# A nanobody against a DUF6950 domain-containing protein

An isoleucine on a helix of the target, a DUF6950 domain-containing protein, marked the spot where the starting nanobody's framework, CDR2 and CDR3 converged.

Target sequence: MHIADFVAAEAQKPFRWGETDCASTADRWIKDKTGLSPLVRAGLIYRDEYDATAILIERGGFPVIVNRAMKLVGFEKTEAPQIGDVGLILRSGRMCLAIRTETLWFSRDESGLVGAPLDAVWKAWRIQCQ

Starting nanobody: QVQLVESGGGMVQPGGSLRLSCAASGFTFSSYHMSWVRRAPGKGPEWVSYINSNGNRIIYADSVKGRFTISRDNAKNTLYLQMNSLKPEDTALYYCARVLRGGMLWVDYWGQGTQVTVSS

Predicted structure:
Amino acid sequence: MHIADFVAAEAQKPFRWGETDCASTADRWIKDKTGLSPLVRAGLIYRDEYDATAILIERGGFPVIVNRAMKLVGFEKTEAPQIGDVGLILRSGRMCLAIRTETLWFSRDESGLVGAPLDAVWKAWRIQCQ
Amino acid sequence: QVQLVESGGGMVQPGGSLRLSCAASGFTFSSYHMSWVRRAPGKGPEWVSYINSNGNRIIYADSVKGRFTISRDNAKNTLYLQMNSLKPEDTALYYCARVLRGGMLWVDYWGQGTQVTVSS
């Protein structure tokens, strides 16, 4: 699926823990592009904020889980993200997974769809088939 | 003007203990879930413990389970972390963090941190 079509489809969805949060949205994109679901494989599976909180804390937090999951499936970090790559965005104390588009990092939270400037990325991974 | 001020860090030998404190001001402390987050040199943030607003739900990272104890005193607006059986890998800058709901355990405020160094 082209990134523009993916973003348009995701724009119609409400926020749901375990389905359309920032982690689930990024993992769905990665699966569409590569056939892999690194975060699901790493056990980041939950149905509400309560369960998500326990998993996140027990595993050392979201950045630790993401880094481990990407490493396990062989996605490499990149200092020069390309369209379709996935990154960890730090904004106002928030840490979200986001997808690189031409002009911004695309993500979502409880307030809806969120865009972050290209320079907001903390860590990024090259998303491609092996 | 939310403020979180951590204290109680220092240098200890492996197997030692430290007790961290976090003084909170500028908000209704008893209404917020709180966490301890640490950053080791050259590494990203790692959540080590969580306590909900009234203290009846506590979660530890697997890496510290059985060694660390989080607690809070809502009357004194203070968060605590008792760290026992310290290991060199616990060396980090430890932050008291106010948890923002609705994200992947987001933090909207954290303090300056207190350094914990575990070495021989």
């Amino acid at each position: 699926m082209h990134i523009a079509d993916f973003v348009a489809a995701e724009a119609q969805k409400p926020f749901r823990w375990g389905e359309t949060d920032c982690a689930s949205t990024a993992d769905r994109w990665i699966k569409d592009k590569t056939g892999l679901s690194p975060l699901v494989r790493a056990g980041l599976i939950y149905r509400d904020e309560y369960d998500a909180t326990a998993i996140l804390i027990e595993r050392g937090g979201f950045p630790v889980i993401v880094n481990r999951a990407m490493k396990l499936v062989g996605f490499e970090k990149t200092e020069a993200p390309q369209i379709g790559d996935v990154g960890l965005i730090l904004r106002s104390g928030r840490m979200c997974l986001a997808i690189r588009t031409e002009t911004l990092w695309f993500s979502r939270d409880e307030s809806g769809l969120v865009g972050a400037p290209l320079d907001a990325v903390w860590k990024a991974w090259r998303i491609q088939c092996q | 003007q939310v403020q979180l001020v951590e204290s109680g860090g220092g240098m200890v030998q492996p197997g030692g203990s430290l007790r961290l404190s976090c003084a909170a001001s500028g908000f209704t402390f008893s209404s917020y879930h709180m966490s301890w987050v640490r950053r080791a040199p050259g590494k990203g943030p790692e959540w080590v413990s969580y306590i909900n607003s009234n203290g009846n739900r506590i979660i530890y990272a697997d890496s510290v389970k059985g060694r660390f104890t989080i607690s809070r005193d809502n009357a004194k607006n203070t968060l605590y972390l008792q760290m026992n059986s310290l290991k060199p890998e616990d060396t980090a800058l430890y932050y008291c963090a106010r948890v923002l709901r609705g994200g992947m355990l987001w933090v909207d405020y954290w303090g300056q941190g207190t350094q914990v160094t575990v070495s021989s």

All structures and outcomes here came from computation, and none was measured in an experiment. Residues were numbered sequentially along each chain, without an antibody numbering scheme, which made that isoleucine Ile57. Each candidate was built from, and compared with, the best design so far, called the working design.

## The middle of CDR3 and the edge of CDR2

The first candidate, G103R, replaced a CDR3 glycine that only grazed target Trp17. With G103R, the modelled complex seemed far more loosely bound. No reliable pose emerged, so the arginine's contacts could not be assigned. The loop may have needed the small size or backbone freedom of glycine here.

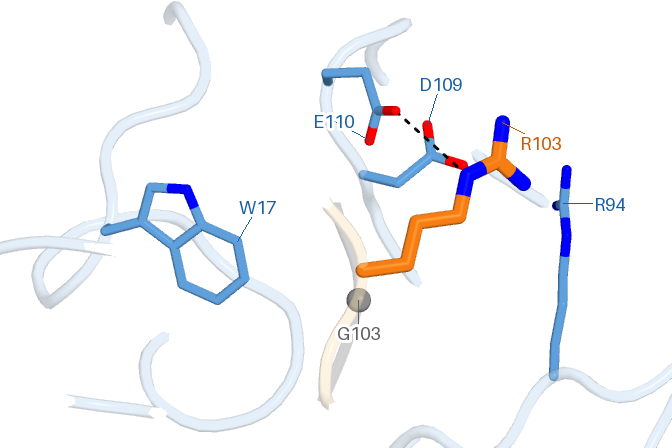
G103R is shown with the old residue in gray, the new side chain in orange, and target Trp17, Arg94, Asp109 and Glu110 in blue. Here and below, any dashes link polar atoms that lie close in one sampled model; the text follows the consensus of the predictions, so the two can differ.

G102K changed the neighbouring glycine, whose backbone formed a hydrogen bond with target Glu49. Predicted binding after this replacement deteriorated sharply, and the nanobody could not be placed with confidence. A lysine might have paired with the glutamate, but adding a side chain perhaps disturbed the turn that presented the backbone to it.

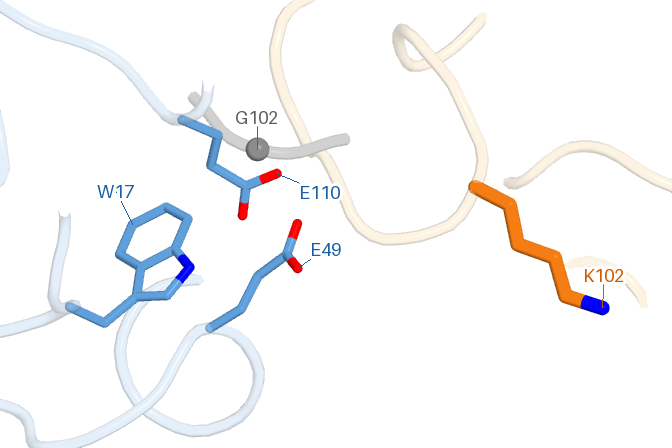
G102K is laid onto the earlier design's pose, with target Trp17, Glu49 and Glu110.

W106G removed the CDR3 indole that rested against target Arg94 and Met95. Computed binding strength for this variant was far below that of the working design. It had no dependable pose. The likely cost was a broad packing surface against the target strand, possibly compounded by a floppier loop.

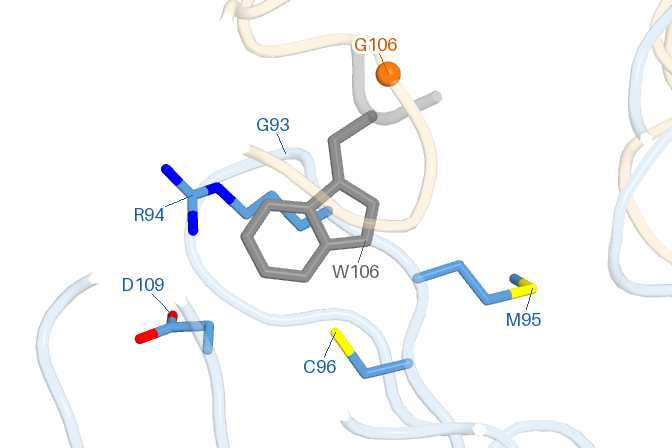
W106G is shown with target Gly93, Arg94, Met95, Cys96 and Asp109.

In CDR2, I59K replaced an isoleucine that lay against Thr53, Ala54 and Ile57 of the target helix. With lysine there, the complex was predicted to be much more loosely bound, and its arrangement was uncertain. This largely nonpolar patch probably suited a compact, branched hydrocarbon better than a flexible chain whose charge needed water.

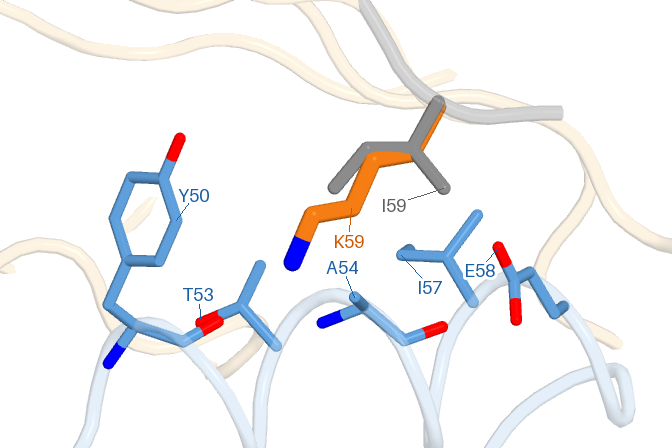
I59K is laid onto the earlier design's pose, with target Tyr50, Thr53, Ala54, Ile57 and Glu58.

G103F returned to the CDR3 glycine at the edge of target Trp17. Modelled binding deteriorated severely, leaving no trustworthy view of the new ring. A charged and an aromatic side chain had now fared alike, which suggested that the difficulty lay in bulk or backbone geometry.

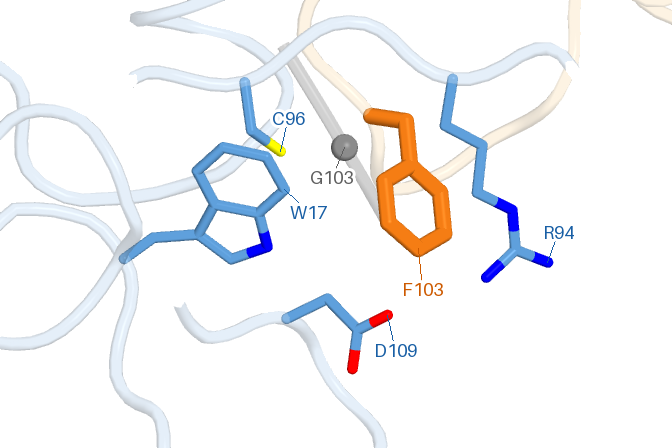
G103F is shown with target Trp17, Arg94, Cys96 and Asp109.

## The flanks of CDR3

L100R replaced a CDR3 leucine that leaned on target Arg94. Predicted binding strength for this variant was higher than for the working design, and L100R was carried forward. The new Arg100 sat close to target Arg94, a pairing of positive charges that did not explain the gain. Elsewhere, framework Trp47 picked up a contact with target Met95, so the benefit may have come indirectly, through a small resettling of the interface.

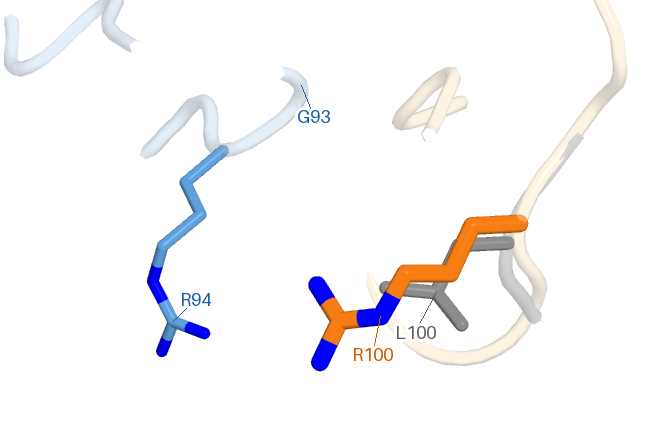
L100R is shown with target Gly93 and Arg94.

W106G was then tried with Arg100 in place. In this working design, binder Trp106 touched target Arg94, Met95 and Cys96 and formed a hydrogen bond with the Met95 backbone. With the glycine, the computed complex again seemed far more loosely bound and had no credible pose. Arg100 apparently could not make up for the missing indole.

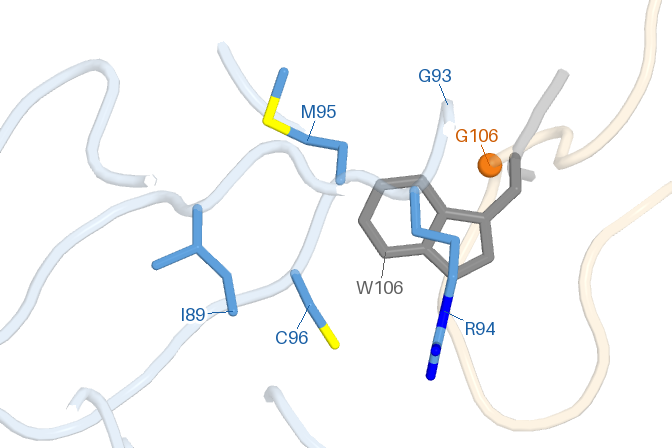
W106G is shown with target Ile89, Gly93, Arg94, Met95 and Cys96.

V107L lengthened the next CDR3 side chain. Val107 had shared a backbone hydrogen bond with target Gly93 in the starting design, but only brushed that residue in the working design. Predicted binding after V107L deteriorated greatly, and no clear placement was found. So faint a contact did not account for the loss, which hinted that valine helped to shape the loop.

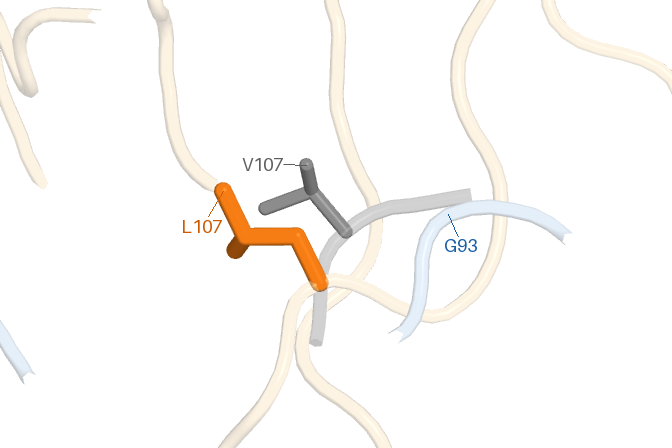
V107L is shown with target Gly93.

W106V put a small hydrophobic residue in place of the tryptophan that spanned target Arg94, Met95 and Cys96. Binding strength for this variant was modelled as far lower than for the working design, with no pose firm enough to inspect. Taken with the glycine result, this implied that hydrophobic character alone was insufficient. Valine lacked both the reach of the indole and its hydrogen bond donor.

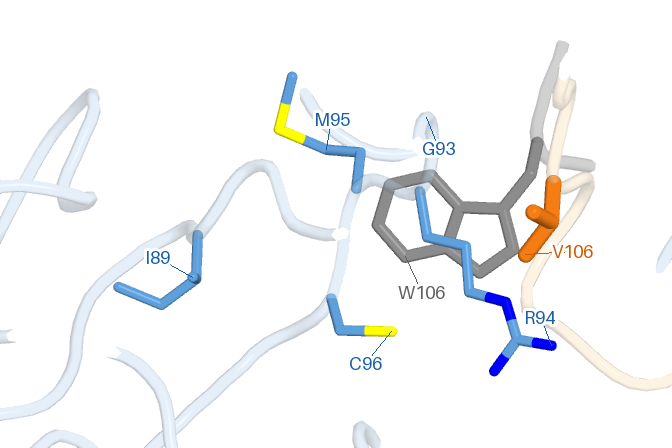
W106V is shown with target Ile89, Gly93, Arg94, Met95 and Cys96.

V107H placed a polar ring where binder Val107 lightly touched target Gly93. With V107H, the predicted complex seemed much more loosely bound, and the histidine's partners could not be identified. Like leucine, histidine lacked the branch at the beta carbon that inclines valine toward an extended backbone, a possible common cause.

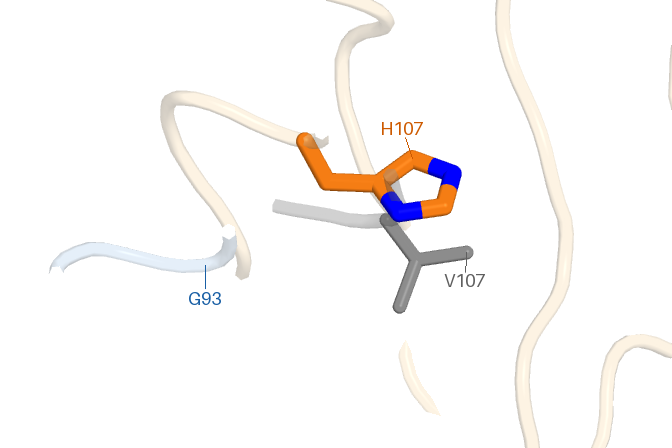
V107H is shown with target Gly93.

V107D exchanged the same valine, next to target Gly93, for an acid of similar size. Computed binding deteriorated steeply, again without a settled pose. Hydrophobic, aromatic and acidic replacements had all lost heavily. A structural role for valine, perhaps in positioning its neighbour Trp106, fitted all three, although the contacts did not establish it.

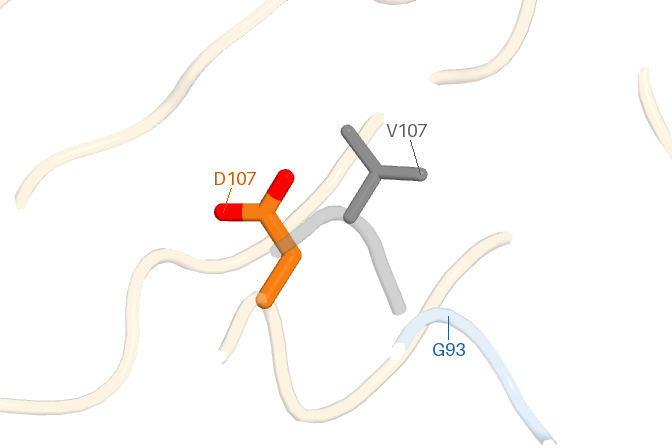
V107D is shown with target Gly93.

R101E reversed the charge of a CDR3 arginine that made only glancing contact with target Glu49. Predicted binding strength for this variant was higher than for the working design, and R101E was kept alongside L100R. Glu101 lay near target Glu49, where the like charges offered no obvious benefit, but the rest of the loop engaged differently. Binder Met104 gained a backbone-to-backbone hydrogen bond with target Met95, Arg100 met target Gly93, and Trp106 reached target Leu90. In exchange, target Met95 lost its contact with binder Trp47 and its hydrogen bond from Trp106. The gain plausibly came from this reseating of CDR3 along the target strands.

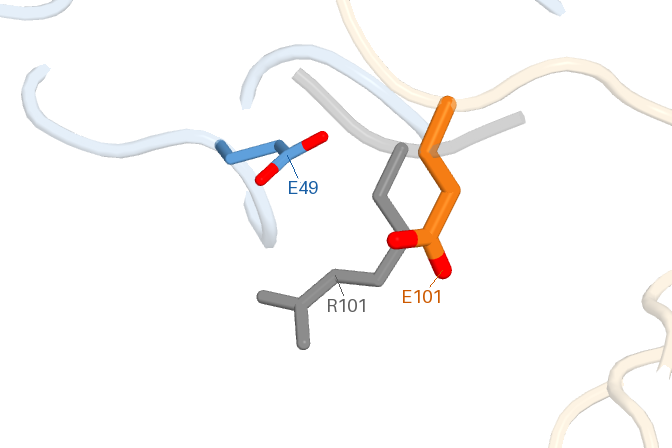
R101E is shown with target Glu49.

## The target helix at Thr53 and Ile57

S35R introduced a long, charged side chain in CDR1, where serine had just skimmed target Ile57. With S35R, the modelled complex seemed far more loosely bound. Arg35 made only marginal contact with target Thr53 and Ile57, and the nanobody moved on the target. Binder Tyr50 and Ile59 both lost their packing against target Thr53, while binder Arg57 traded its hydrogen bond with the backbone of target Tyr50 for one with the side chain. Binder Trp47 gained a contact with target Leu56, and the Met104 backbone gained a hydrogen bond with target Glu49. Making room for arginine probably displaced CDR2 at a cost these additions did not repay.

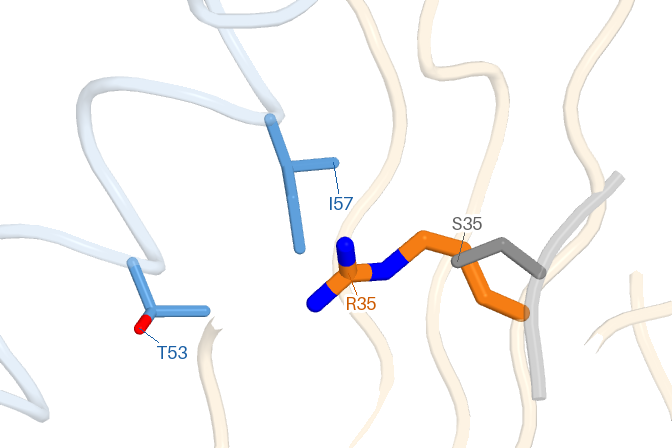
S35R is shown with target Thr53 and Ile57.

L105Y enlarged the CDR3 leucine that nestled against target Thr53 and Ile57. Predicted binding after this replacement deteriorated, though less drastically than in the other losses. Tyr105 lay against target Leu56 instead. The backbone hydrogen bond between binder Met104 and target Met95 disappeared, and binder Glu101 no longer sat close to target Glu49. The ring seemingly fitted the helix less well and pulled the loop out of register, outweighing any relief of charge repulsion.

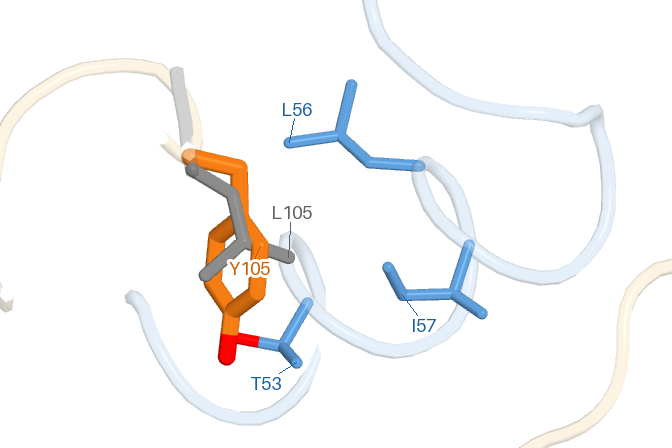
L105Y is shown with target Thr53, Leu56 and Ile57.

Y50W widened the ring of the nanobody's own Tyr50, a CDR2 residue that also covered target Thr53 and Ile57. Computed binding strength for this variant fell far below that of the working design, and no convincing pose remained. The indole may have been the wrong shape for a patch shared with binder Ile59 and Leu105.

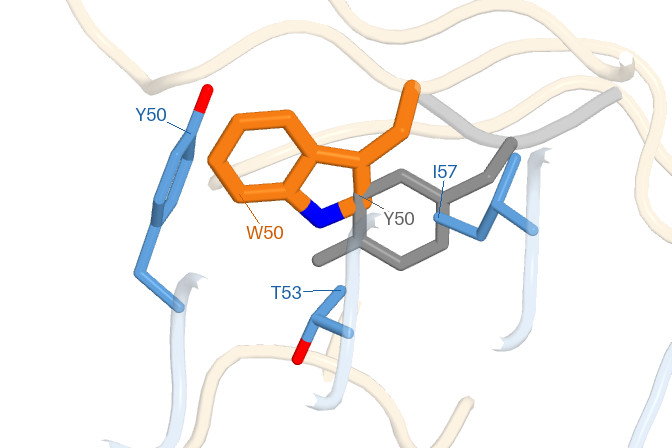
Binder Y50W is shown with target Tyr50, Thr53 and Ile57.

Y50L gave that same position over target Thr53 and Ile57 a smaller, aliphatic side chain. With Y50L, the complex was predicted to be much more loosely bound, and its geometry was unresolved. Since both a larger and a smaller hydrophobic residue had lost, the position probably depended on the particular shape of tyrosine, or perhaps its hydroxyl.

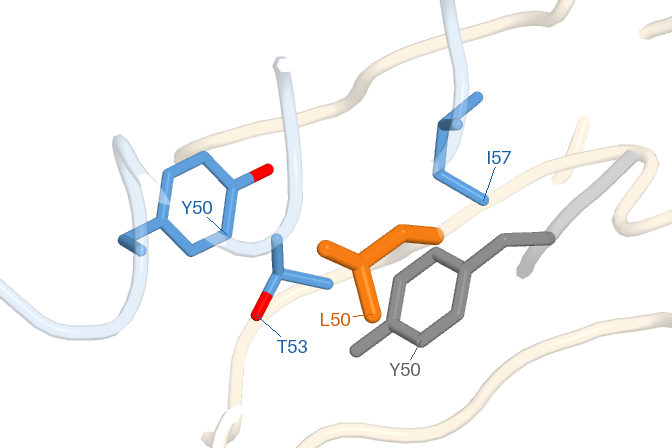
Binder Y50L is shown with target Tyr50, Thr53 and Ile57.

## The interface as a whole

The best design was L100R/R101E. It was predicted to bind far better than the starting nanobody, with moderate confidence in its modelled interface.

Final nanobody: QVQLVESGGGMVQPGGSLRLSCAASGFTFSSYHMSWVRRAPGKGPEWVSYINSNGNRIIYADSVKGRFTISRDNAKNTLYLQMNSLKPEDTALYYCARVREGGMLWVDYWGQGTQVTVSS

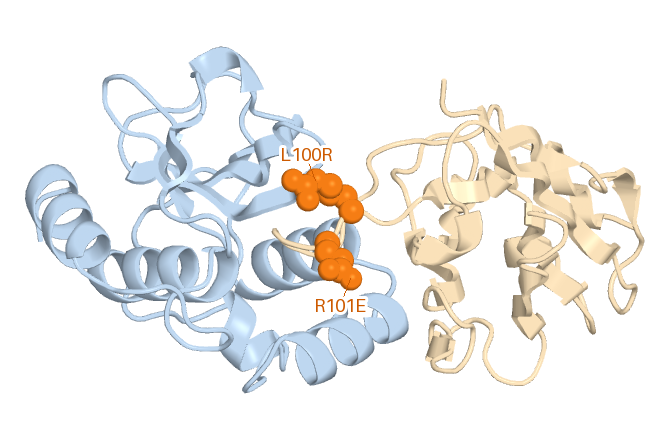
The whole final complex is shown with the target in pale blue, the binder in pale orange and the L100R/R101E side chains as orange spheres.

The predictions favored closely fitted, largely nonpolar side chains against the target helix at Thr53 and Ile57: tyrosine at binder position 50, isoleucine at 59 and leucine at 105, with a small serine nearby at 35. Against the target strands at Leu90, Arg94 and Met95, they favored the broad indole of Trp106. Arg100 and Glu101 were preferred despite neighbouring like charges on the target, probably for their effect on how CDR3 sat.

Other binder residues carried contacts but were never varied. Met104 lay among target Trp17, Asp21, Cys22, Ala23, Leu56 and Phe62, and Trp47 covered target Ile57, Gly61 and Pro63. Arg57 engaged target Tyr50, and Lys65 formed a salt bridge with target Glu58.

The predictions argued against shrinking Trp106, putting lysine at 59, resizing binder Tyr50, or adding bulk at 35 or 105. They also favored keeping Gly102, Gly103 and Val107, whose sparse contact with the target did not make them safe to replace.